The target is the O(6)-alkylguanine repair protein YbaZ from Thiothrix.

Target sequence: MAKLSKTARIYAVVQQIPVSCVATYGDIAKLAGLPRHARLVGYALHALPANSELPWYRVVNSQGQLSLGKLSPAGAAEQYERLTSEGVTFTSQGRVPLKHYRWQPHPLAWEAFILNL

Starting minibinder sequence: MSKIERLKKRFFEALKTSEQSDRGIFLSFKRLYEEEFGADFSELDSLSDEEIERILDEQTPNNSGEPEEMHEGLLRFFEKLRQ

Folding the sequences together gives this model.
């Protein structure tokens, strides 16, 4: 049986980020079983089609910045608006305070999830 | 539109079809940079995956793979090589 590709594993992890939570690129990489490959997360998210229902907007950088929206003004506004509509409150500098919003999945539940990919 | 702005636009478009790996992204940027600035960095085609990873680790400190960070880091690298 073929294993999921690295990209498919990344998407599967992103799909699990709860409403009103965020994860960093490094978090997603680690949870996907790809530690030290955080750049692959960015590559995969950029490759998403425009109409994707994946919660790409819940992924932020290690500083809590909304980096995925930098490609266009509409993209920047969309990430901000979607997070705001989920109840995320930003700092005065436009960052997501990771202490408050960072997703921390239960380790045992996560191991079971990733093994069944 | 400046050469740098045109390079950025072309690079962001190329990211949609590039191989989703450090090597694929690096070589896509190199080709576009060579076209925009009339440069020849063909000696870089023989870099190992590990050498490319090292370059990207140094030039993209957030290690995010985001198009803006990749563009700025790769531009810094190639601008330095052209000097």
């Amino acid at each position: 049986m073929a294993k999921l590709s690295k990209t498919a594993r990344i998407y599967a992890v992103v799909q699990q980020i709860p409403v009103s939570c965020v994860a960093t690129y490094g978090d997603i990489a680690k949870l996907a079983g790809l530690p030290r490959h955080a750049r692959l997360v960015g590559y995969a998210l950029h490759a998403l089609p425009a109409n994707s229902e994946l919660p790409w907007y819940r992924v932020v950088n290690s500083q809590g910045q909304l980096s995925l929206g930098k490609l266009s003004p509409a993209g920047a506004a969309e990430q901000y608006e979607r997070l705001t509509s989920e109840g995320v409150t930003f700092t005065s500098q436009g960052r997501v305070p990771l202490k408050h919003y960072r997703w921390q999945p239960h380790p045992l539940a996560w191991e079971a999830f990733i093994l069944n990919l | 539109m400046s050469k740098i702005e045109r390079l950025k636009k072309r690079f962001f478009e190329a990211l949609k079809t590039s191989e989703q790996s450090d090597r694929g992204i690096f070589l896509s940027f190199k080709r576009l940079y060579e076209e925009e600035f009339g440069a020849d960095f063909s000696e870089l085609d023989s870099l190992s995956d590990e050498e490319i990873e090292r370059i990207l680790d140094e030039q993209t400190p957030n290690n995010s793979g985001e198009p803006e960070e990749m563009h700025e880091g790769l531009l810094r690298f190639f601008e330095k090589l052209r000097q």

Every structure and outcome here is a computer model's prediction, not a laboratory measurement.

Is there any predicted binding penalty from K8Q, E68G and M70I? None; they bring a bonus, and this variant becomes the best design so far. In binder helix 5, Ile70 rests against target Arg39 and Tyr43 just as methionine did. Binder Gln8 and Gly68 only graze target Leu71 or Lys70. Elsewhere, binder Phe12 reaches target Ser72, while hydrogen bonds to target Arg39 and Ser67 disappear. These contacts do not explain the gain or single out a mutation.

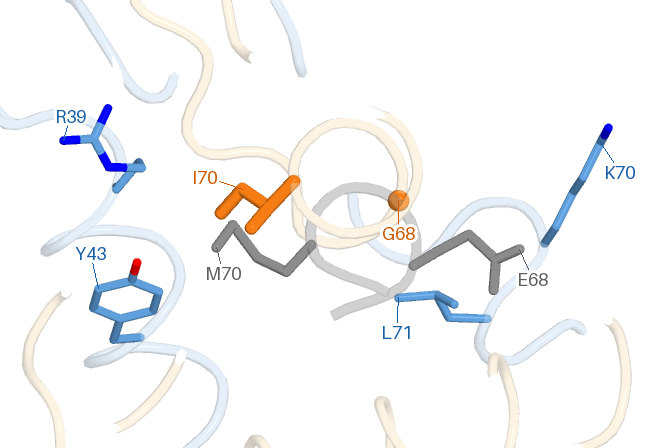
M70I and E68G with target Arg39, Tyr43, Lys70 and Leu71, showing old side chains in gray, new ones in orange and the target's residues in blue. Throughout, dashed lines are the polar contacts of just the one model drawn; the discussion ignores those that don't recur across predictions.

Judge the F12L, D22N, E66R variant: does predicted binding drop? Yes, sharply, so it is discarded. In binder helix 2, neutral Asn22 can hydrogen-bond to target Arg39 but cannot keep aspartate's salt bridge. In helix 1, Leu12 holds target Leu71 but loses Ser72. Binder Arg66 adds contacts, yet reverses a loop charge not far from target Lys70. Either charge change could be costly.

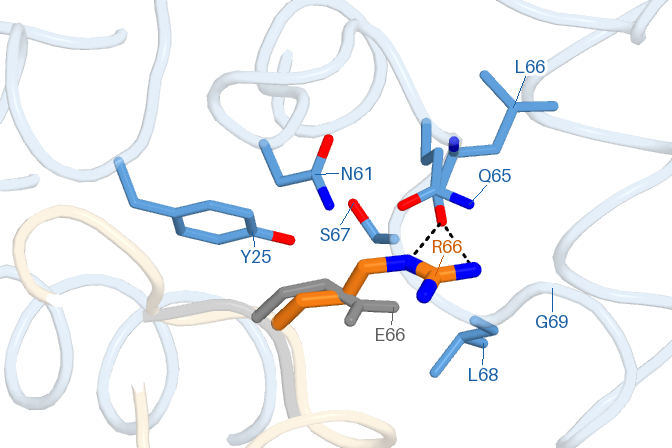
E66R with target Tyr25, Asn61, Gln65, Leu66 and Ser67.

Would G65F be a gain or a loss for predicted binding? A large loss, and glycine stays. Binder Gly65, in the loop before helix 5, only skims the target. Phenylalanine presses against target Tyr25, Arg39, Gly42 and Tyr43, but binder Ile70 loses Arg39 and binder Phe12 loses target Ser72. The ring probably disturbs the surrounding fit, or the loop may need glycine's backbone freedom.

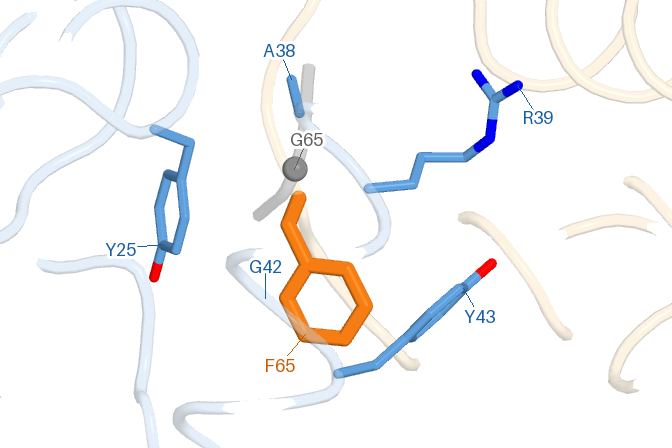
G65F with target Tyr25, Ala38, Arg39, Gly42 and Tyr43.

Is the F12Y, L15F, D57N variant expected to bind less well than the best design so far? Yes, less well, and it is set aside. In binder helix 1, Tyr12 loses target His46, while Phe15 extends to target Gly42. In helix 4, Asn57 reduces a salt bridge with target Arg39 to a hydrogen bond. Lost charge pairing is a plausible cause, though the larger side chains may contribute.

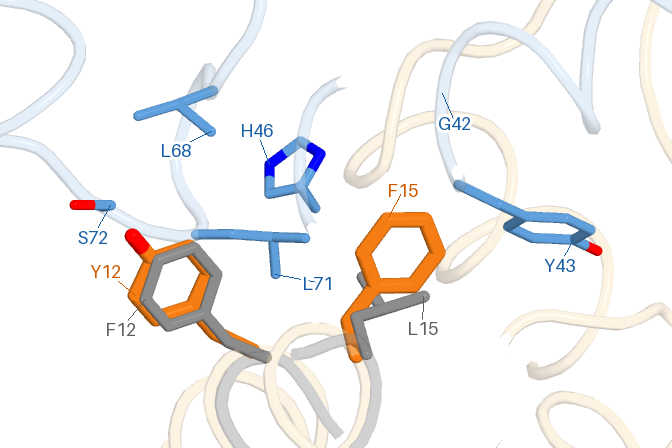
F12Y and L15F with target Gly42, Tyr43, His46, Leu71 and Ser72.

Is the Q20E, N63D, G65A variant predicted to be an improvement? No, it is a long step backward and is not kept. All three positions lie in binder loops. Glu20 trades glutamine's contact with target Tyr43 and Ala47 for a hydrogen bond to target Thr7. Asp63 bonds to target Ser62, and Ala65 meets target Tyr25. The new bonds may not repay the lost packing, and replacing Gly65 is again suspect.

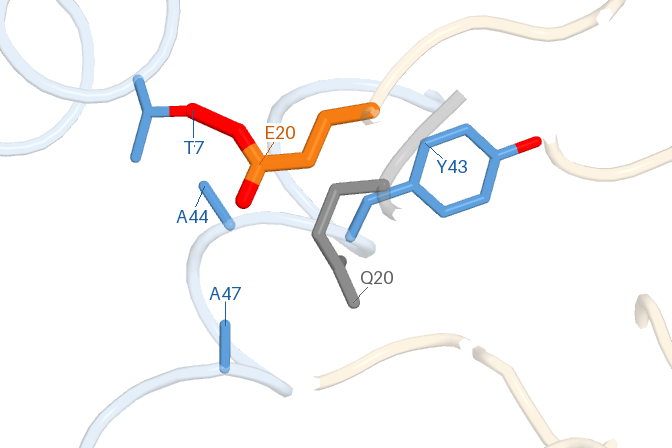
Q20E with target Thr7, Tyr43, Ala44 and Ala47.

Weaker or stronger in prediction: the binder with F12Y, I25F and E66K? Much weaker, so it is dropped. The model cannot place this variant reliably, leaving no new contacts to read. Previously, binder Phe12 lay against target His46, Leu71 and Ser72, binder Ile25 against target Tyr43, and binder Glu66 against target Tyr25, Asn61 and Ser67. Added bulk or the reversed charge could be responsible.

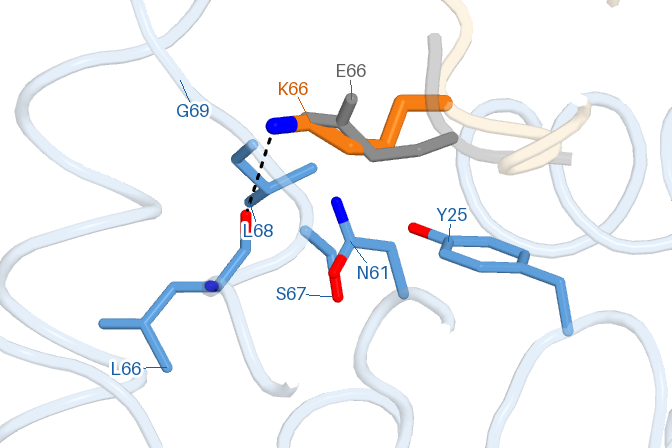
E66K with target Tyr25, Asn61 and Ser67.

Does E66D carry a predicted binding penalty? No, it earns a bonus and gives the new best design so far. The shorter acid keeps the binder loop against target Tyr25 and Asn61, and now hydrogen-bonds to target Asn61 and Ser67. Neighboring binder Pro67 also reaches Tyr25. Since the charge is unchanged, the likely benefit is geometric: aspartate seems to put its carboxylate at a better distance from these polar partners.

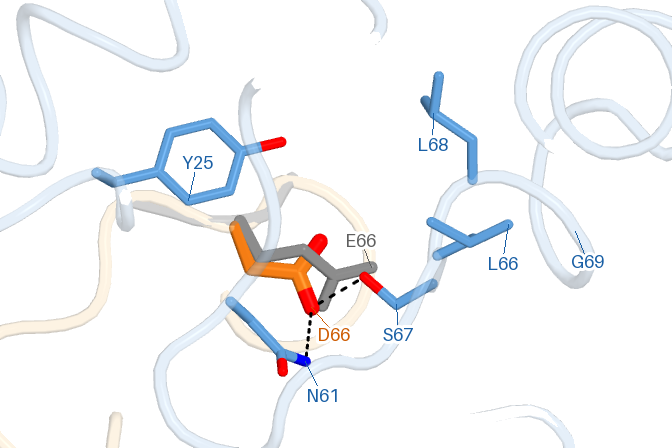
E66D with target Tyr25, Asn61 and Ser67.

Consider F11Y, N62Q and G68L: does modelled binding drop? No, it holds about steady, and the mutations are not adopted. In binder helix 5, Leu68 fills space beside target Ser67, Lys70 and Leu71, where glycine made little contact. Binder Tyr11 and Gln62 give up faint contacts with target Leu71 and Ser62, respectively, and binder Pro67 leaves target His46. The changes may offset one another, or each may matter little.

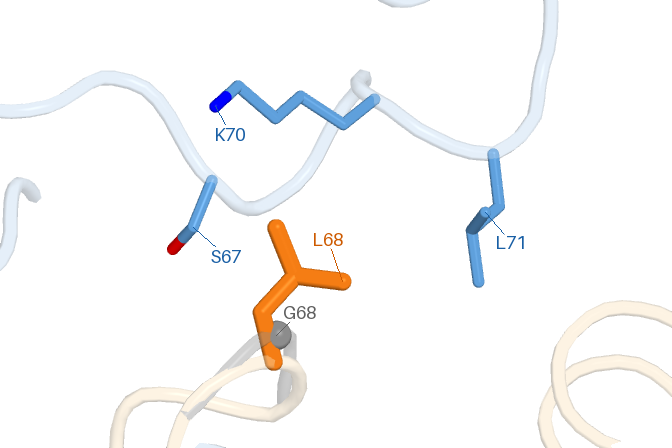
G68L with target Ser67, Lys70 and Leu71.

Would F12S, E69K and E72D add up to a predicted gain or loss? A gain, and all three pass into the best design so far. Where binder Phe12 offered a nonpolar ring, the small Ser12 hydrogen-bonds to target His46 and to the backbone of target Leu71, while still lying against that leucine. In helix 5, binder Asp72 forms a salt bridge with target Lys70 that glutamate did not. Binder Lys69 stays peripheral. Both new polar anchors probably help, but their shares cannot be separated.

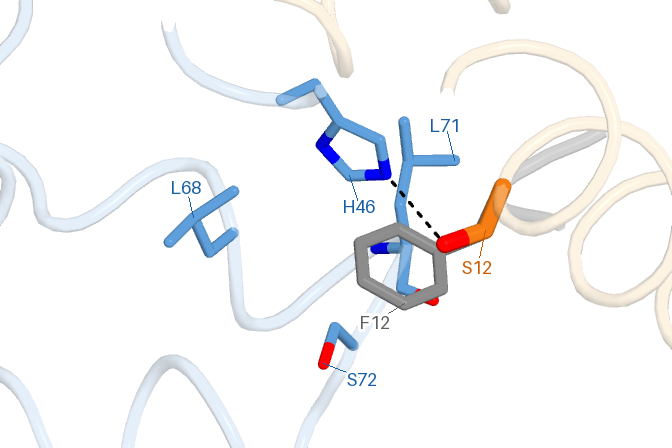
F12S with target His46, Leu68, Leu71 and Ser72.

Is the S12H, L15F, D66N variant predicted to bind less well? Yes, far less well, and it is rejected. The binder shifts on the target. Its His12 makes no lasting contact, losing serine's hydrogen bonds, and its Asn66 leaves target Tyr25 and Asn61 to brush Ser67 and Lys70. Binder Phe15 adds target Tyr43 to its His46 contact, apparently too little to replace the lost anchors.

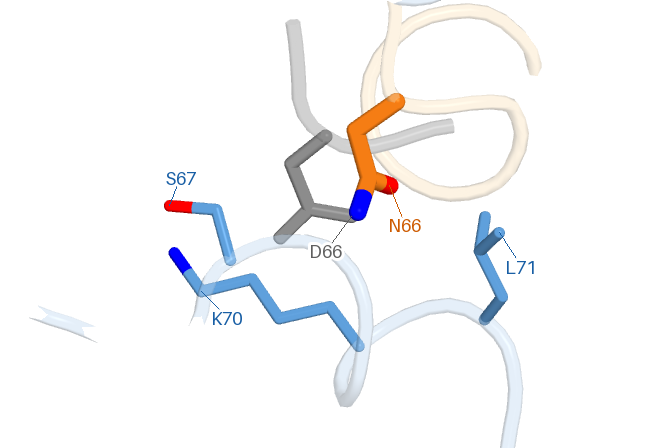
D66N with target Ser67, Lys70 and Leu71, the old binder laid onto the new pose.

Does the model count P67K as an improvement? No, as a major setback, and proline remains. Binder Pro67 begins helix 5 and nestles against target Tyr25 and Gly42. With lysine, no trustworthy arrangement of the complex emerges. Proline is compact and restrains the backbone, so a long, flexible, charged replacement plausibly spoils both the close fit and the turn into the helix.

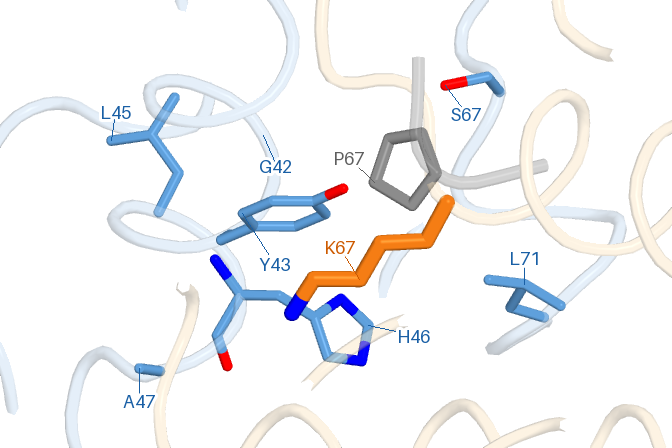
P67K with target Gly42, Tyr43, His46 and Leu71, the variant laid onto the earlier design's pose.

Is predicted binding weaker or stronger with I25F, E53I and D72V? Much weaker, so none is retained. Binder Val72 cannot form aspartate's salt bridge with target Lys70. In helix 2, binder Phe25 still meets target Tyr43, but binder Gln20 loses that ring, perhaps through crowding. Binder Ile53, like the glutamate before it, hardly reaches target Arg39. The missing salt bridge and the extra bulk are the likelier causes.

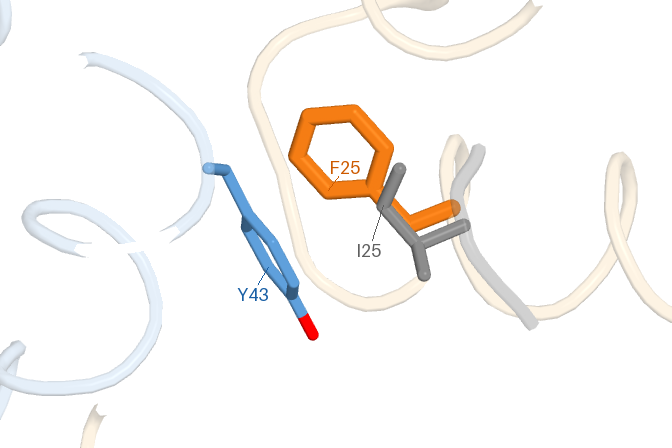
I25F with target Tyr43.

Is any binding penalty expected from S64Y? Yes, a penalty, and serine stays. Binder Ser64 sits in the loop, lightly touching target Ala38 and Arg39. Tyrosine makes fuller contact with both and with target Tyr25, but the binder adopts a different pose. This suggests that the original arrangement lacks room for a ring here.

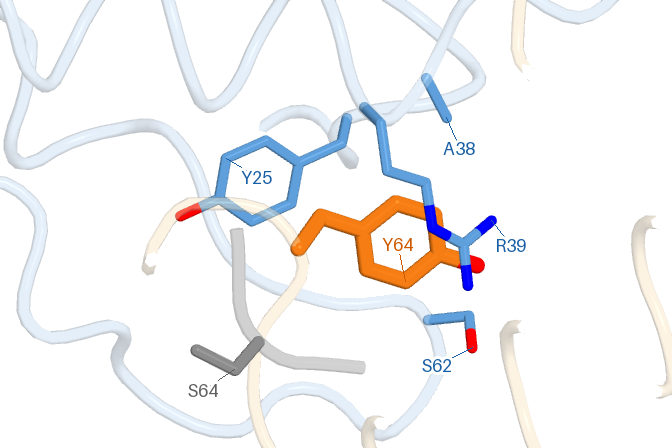
S64Y with target Tyr25, Ala38, Arg39 and Ser62, the old binder laid onto the new pose.

Judge F11I, S12E and I70L together: does computed binding drop? Yes, steeply, and the variant is abandoned. Binder Glu12 remains beside target Leu71 but makes none of serine's hydrogen bonds, while binder Ile11 loses phenylalanine's contact with that leucine. Binder Leu70 preserves the contacts with target Arg39 and Tyr43, so suspicion falls mainly on the helix 1 mutations.

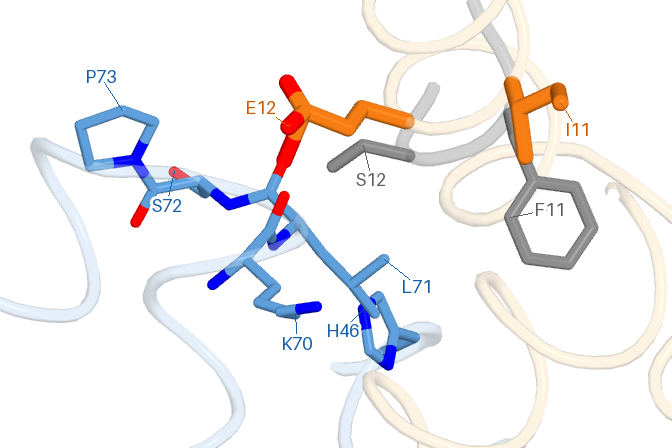
S12E and F11I with target His46, Lys70, Leu71 and Ser72.

Would I25L, E53D and D72E be a gain or a loss in the model? A loss, so they are left behind. Binder Leu25 keeps its contact with target Tyr43, and binder Asp53, in helix 4, gains a salt bridge to target Arg39. Binder Glu72, however, loses the bridge to target Lys70. Arg39 already has acidic partners, so another may be worth less than the pairing with Lys70.

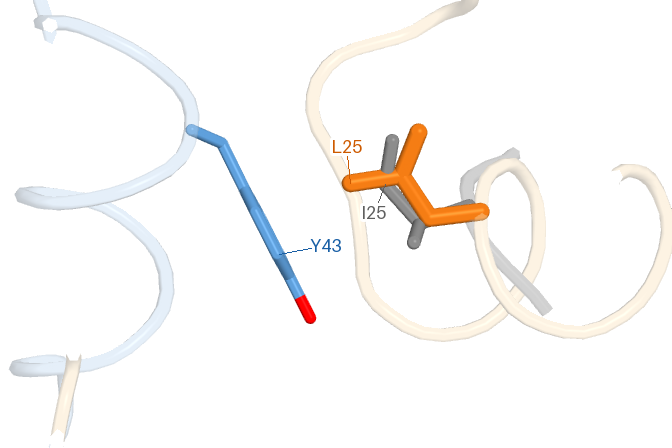
I25L with target Tyr43.

Is the K16R, N63Q, I70S variant expected to bind less well than the best design so far? Yes, much less well, and it goes no further. Its position on the target is too uncertain to interpret. Beforehand, binder Lys16 leaned on target His46, binder Asn63 grazed target Ala38, and binder Ile70 covered target Arg39 and Tyr43. Shrinking that hydrophobic side chain to a polar serine is the most drastic change, though it is not isolated.

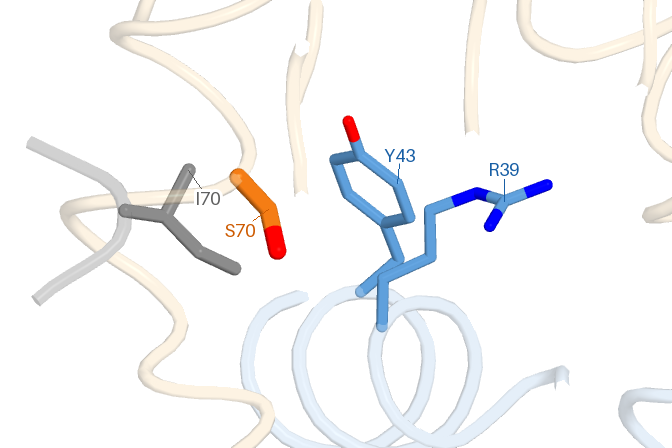
I70S with target Arg39 and Tyr43.

Is F11L predicted to improve matters? No, it is a step backward, and phenylalanine is kept. In the best design so far, binder Phe11 reaches from helix 1 to target Leu71. Leucine fails to maintain that contact, although binder Leu15 picks up target Tyr43. Hydrophobicity alone seems insufficient, and the ring's size and shape probably matter.

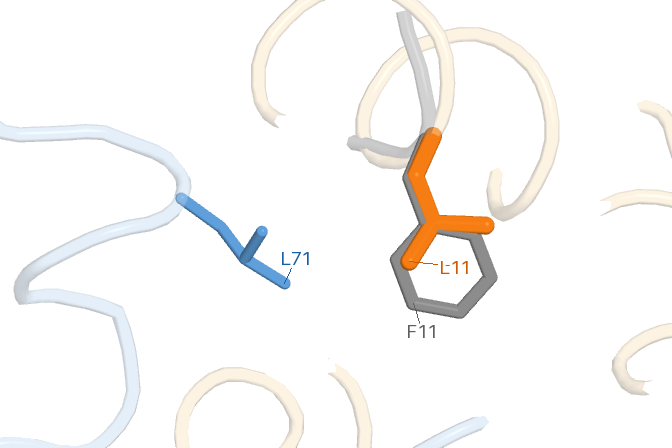
F11L with target Leu71.

Weaker or stronger, as modelled: the binder with L15K? Far weaker, so leucine stays. Binder Lys15 still lies against target His46, but contacts loosen elsewhere: binder Ser12 loses its packing with target Leu71, binder Asp66 with target Tyr25, and binder Pro67 with target Gly42. Putting a charge in this hydrophobic position on helix 1 may unsettle the whole binding face.

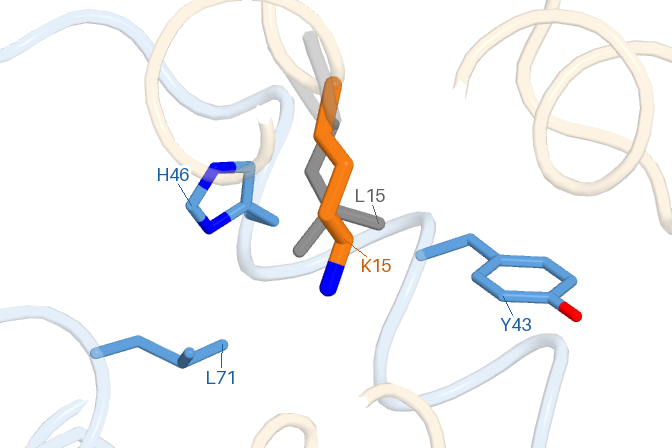
L15K with target Tyr43, His46 and Leu71.

Any predicted binding penalty from Q8R, D66E and K69Y? Yes, a heavy one, and the variant is turned down. Binder Glu66 still hydrogen-bonds to target Asn61 but trades target Tyr25 for Ser67. Binder Arg8 settles against target Leu71, while binder Tyr69 only skirts target Lys70. The result fits the earlier preference for aspartate at binder position 66, although the other mutations may add to the loss.

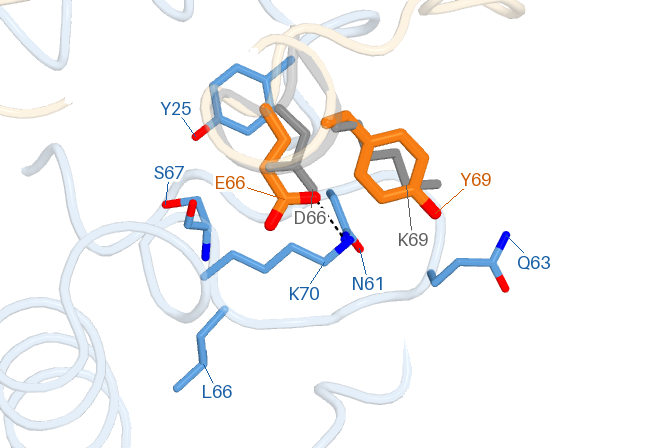
D66E and K69Y with target Tyr25, Asn61, Gln63, Ser67 and Lys70.

The best design overall carries K8Q, F12S, E66D, E68G, E69K, M70I and E72D. It is predicted to bind far better than the starting design, and its interface is modelled with confidence.

Final sequence: MSKIERLQKRFSEALKTSEQSDRGIFLSFKRLYEEEFGADFSELDSLSDEEIERILDEQTPNNSGDPGKIHDGLLRFFEKLRQ

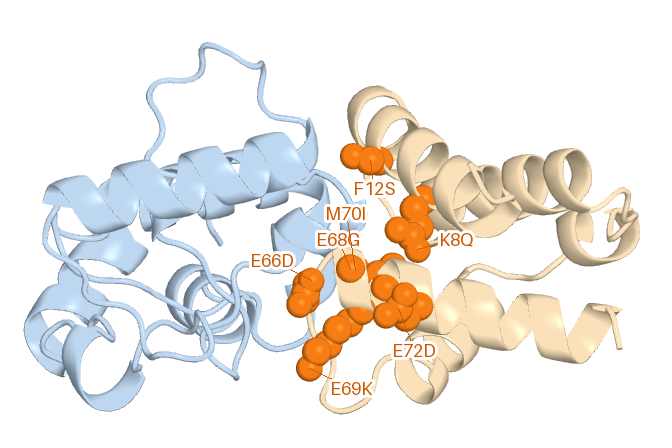
The whole final complex, with the target pale blue, the binder pale orange and the side chains that differ from the start as orange spheres.

Around target Arg39 and Tyr43, the predictions favor acids alongside hydrophobic cover. Binder Asp22 and Asp57 pair with the arginine, and Asp22 also hydrogen-bonds to the tyrosine. Binder Ile25, Leu56 and Ile70, together with Gln20, supply the packing. Around target His46 and Leu71, they favor a small hydrogen-bonding serine at binder position 12, flanked by aromatic Phe11 and nonpolar Leu15, with binder Lys16 and His71 adding contact.

Near target Tyr25, Gly42 and Asn61, the favored binder loop is compact, with Ser64, Gly65 and the short acid Asp66 leading into Pro67. Another short acid, binder Asp72, suits target Lys70. The preferences at binder positions 11, 15 and 64 through 67 have the firmest support, because single mutations test them, while the rest are inferred from contacts and combined mutations.

The predictions disfavor rings at binder positions 64 and 65, lysine at 15 or 67, a smaller side chain at 11, and combinations that neutralize or lengthen the anchoring aspartates. Extra contact is of little use on this target when it displaces those anchors or the packing around them.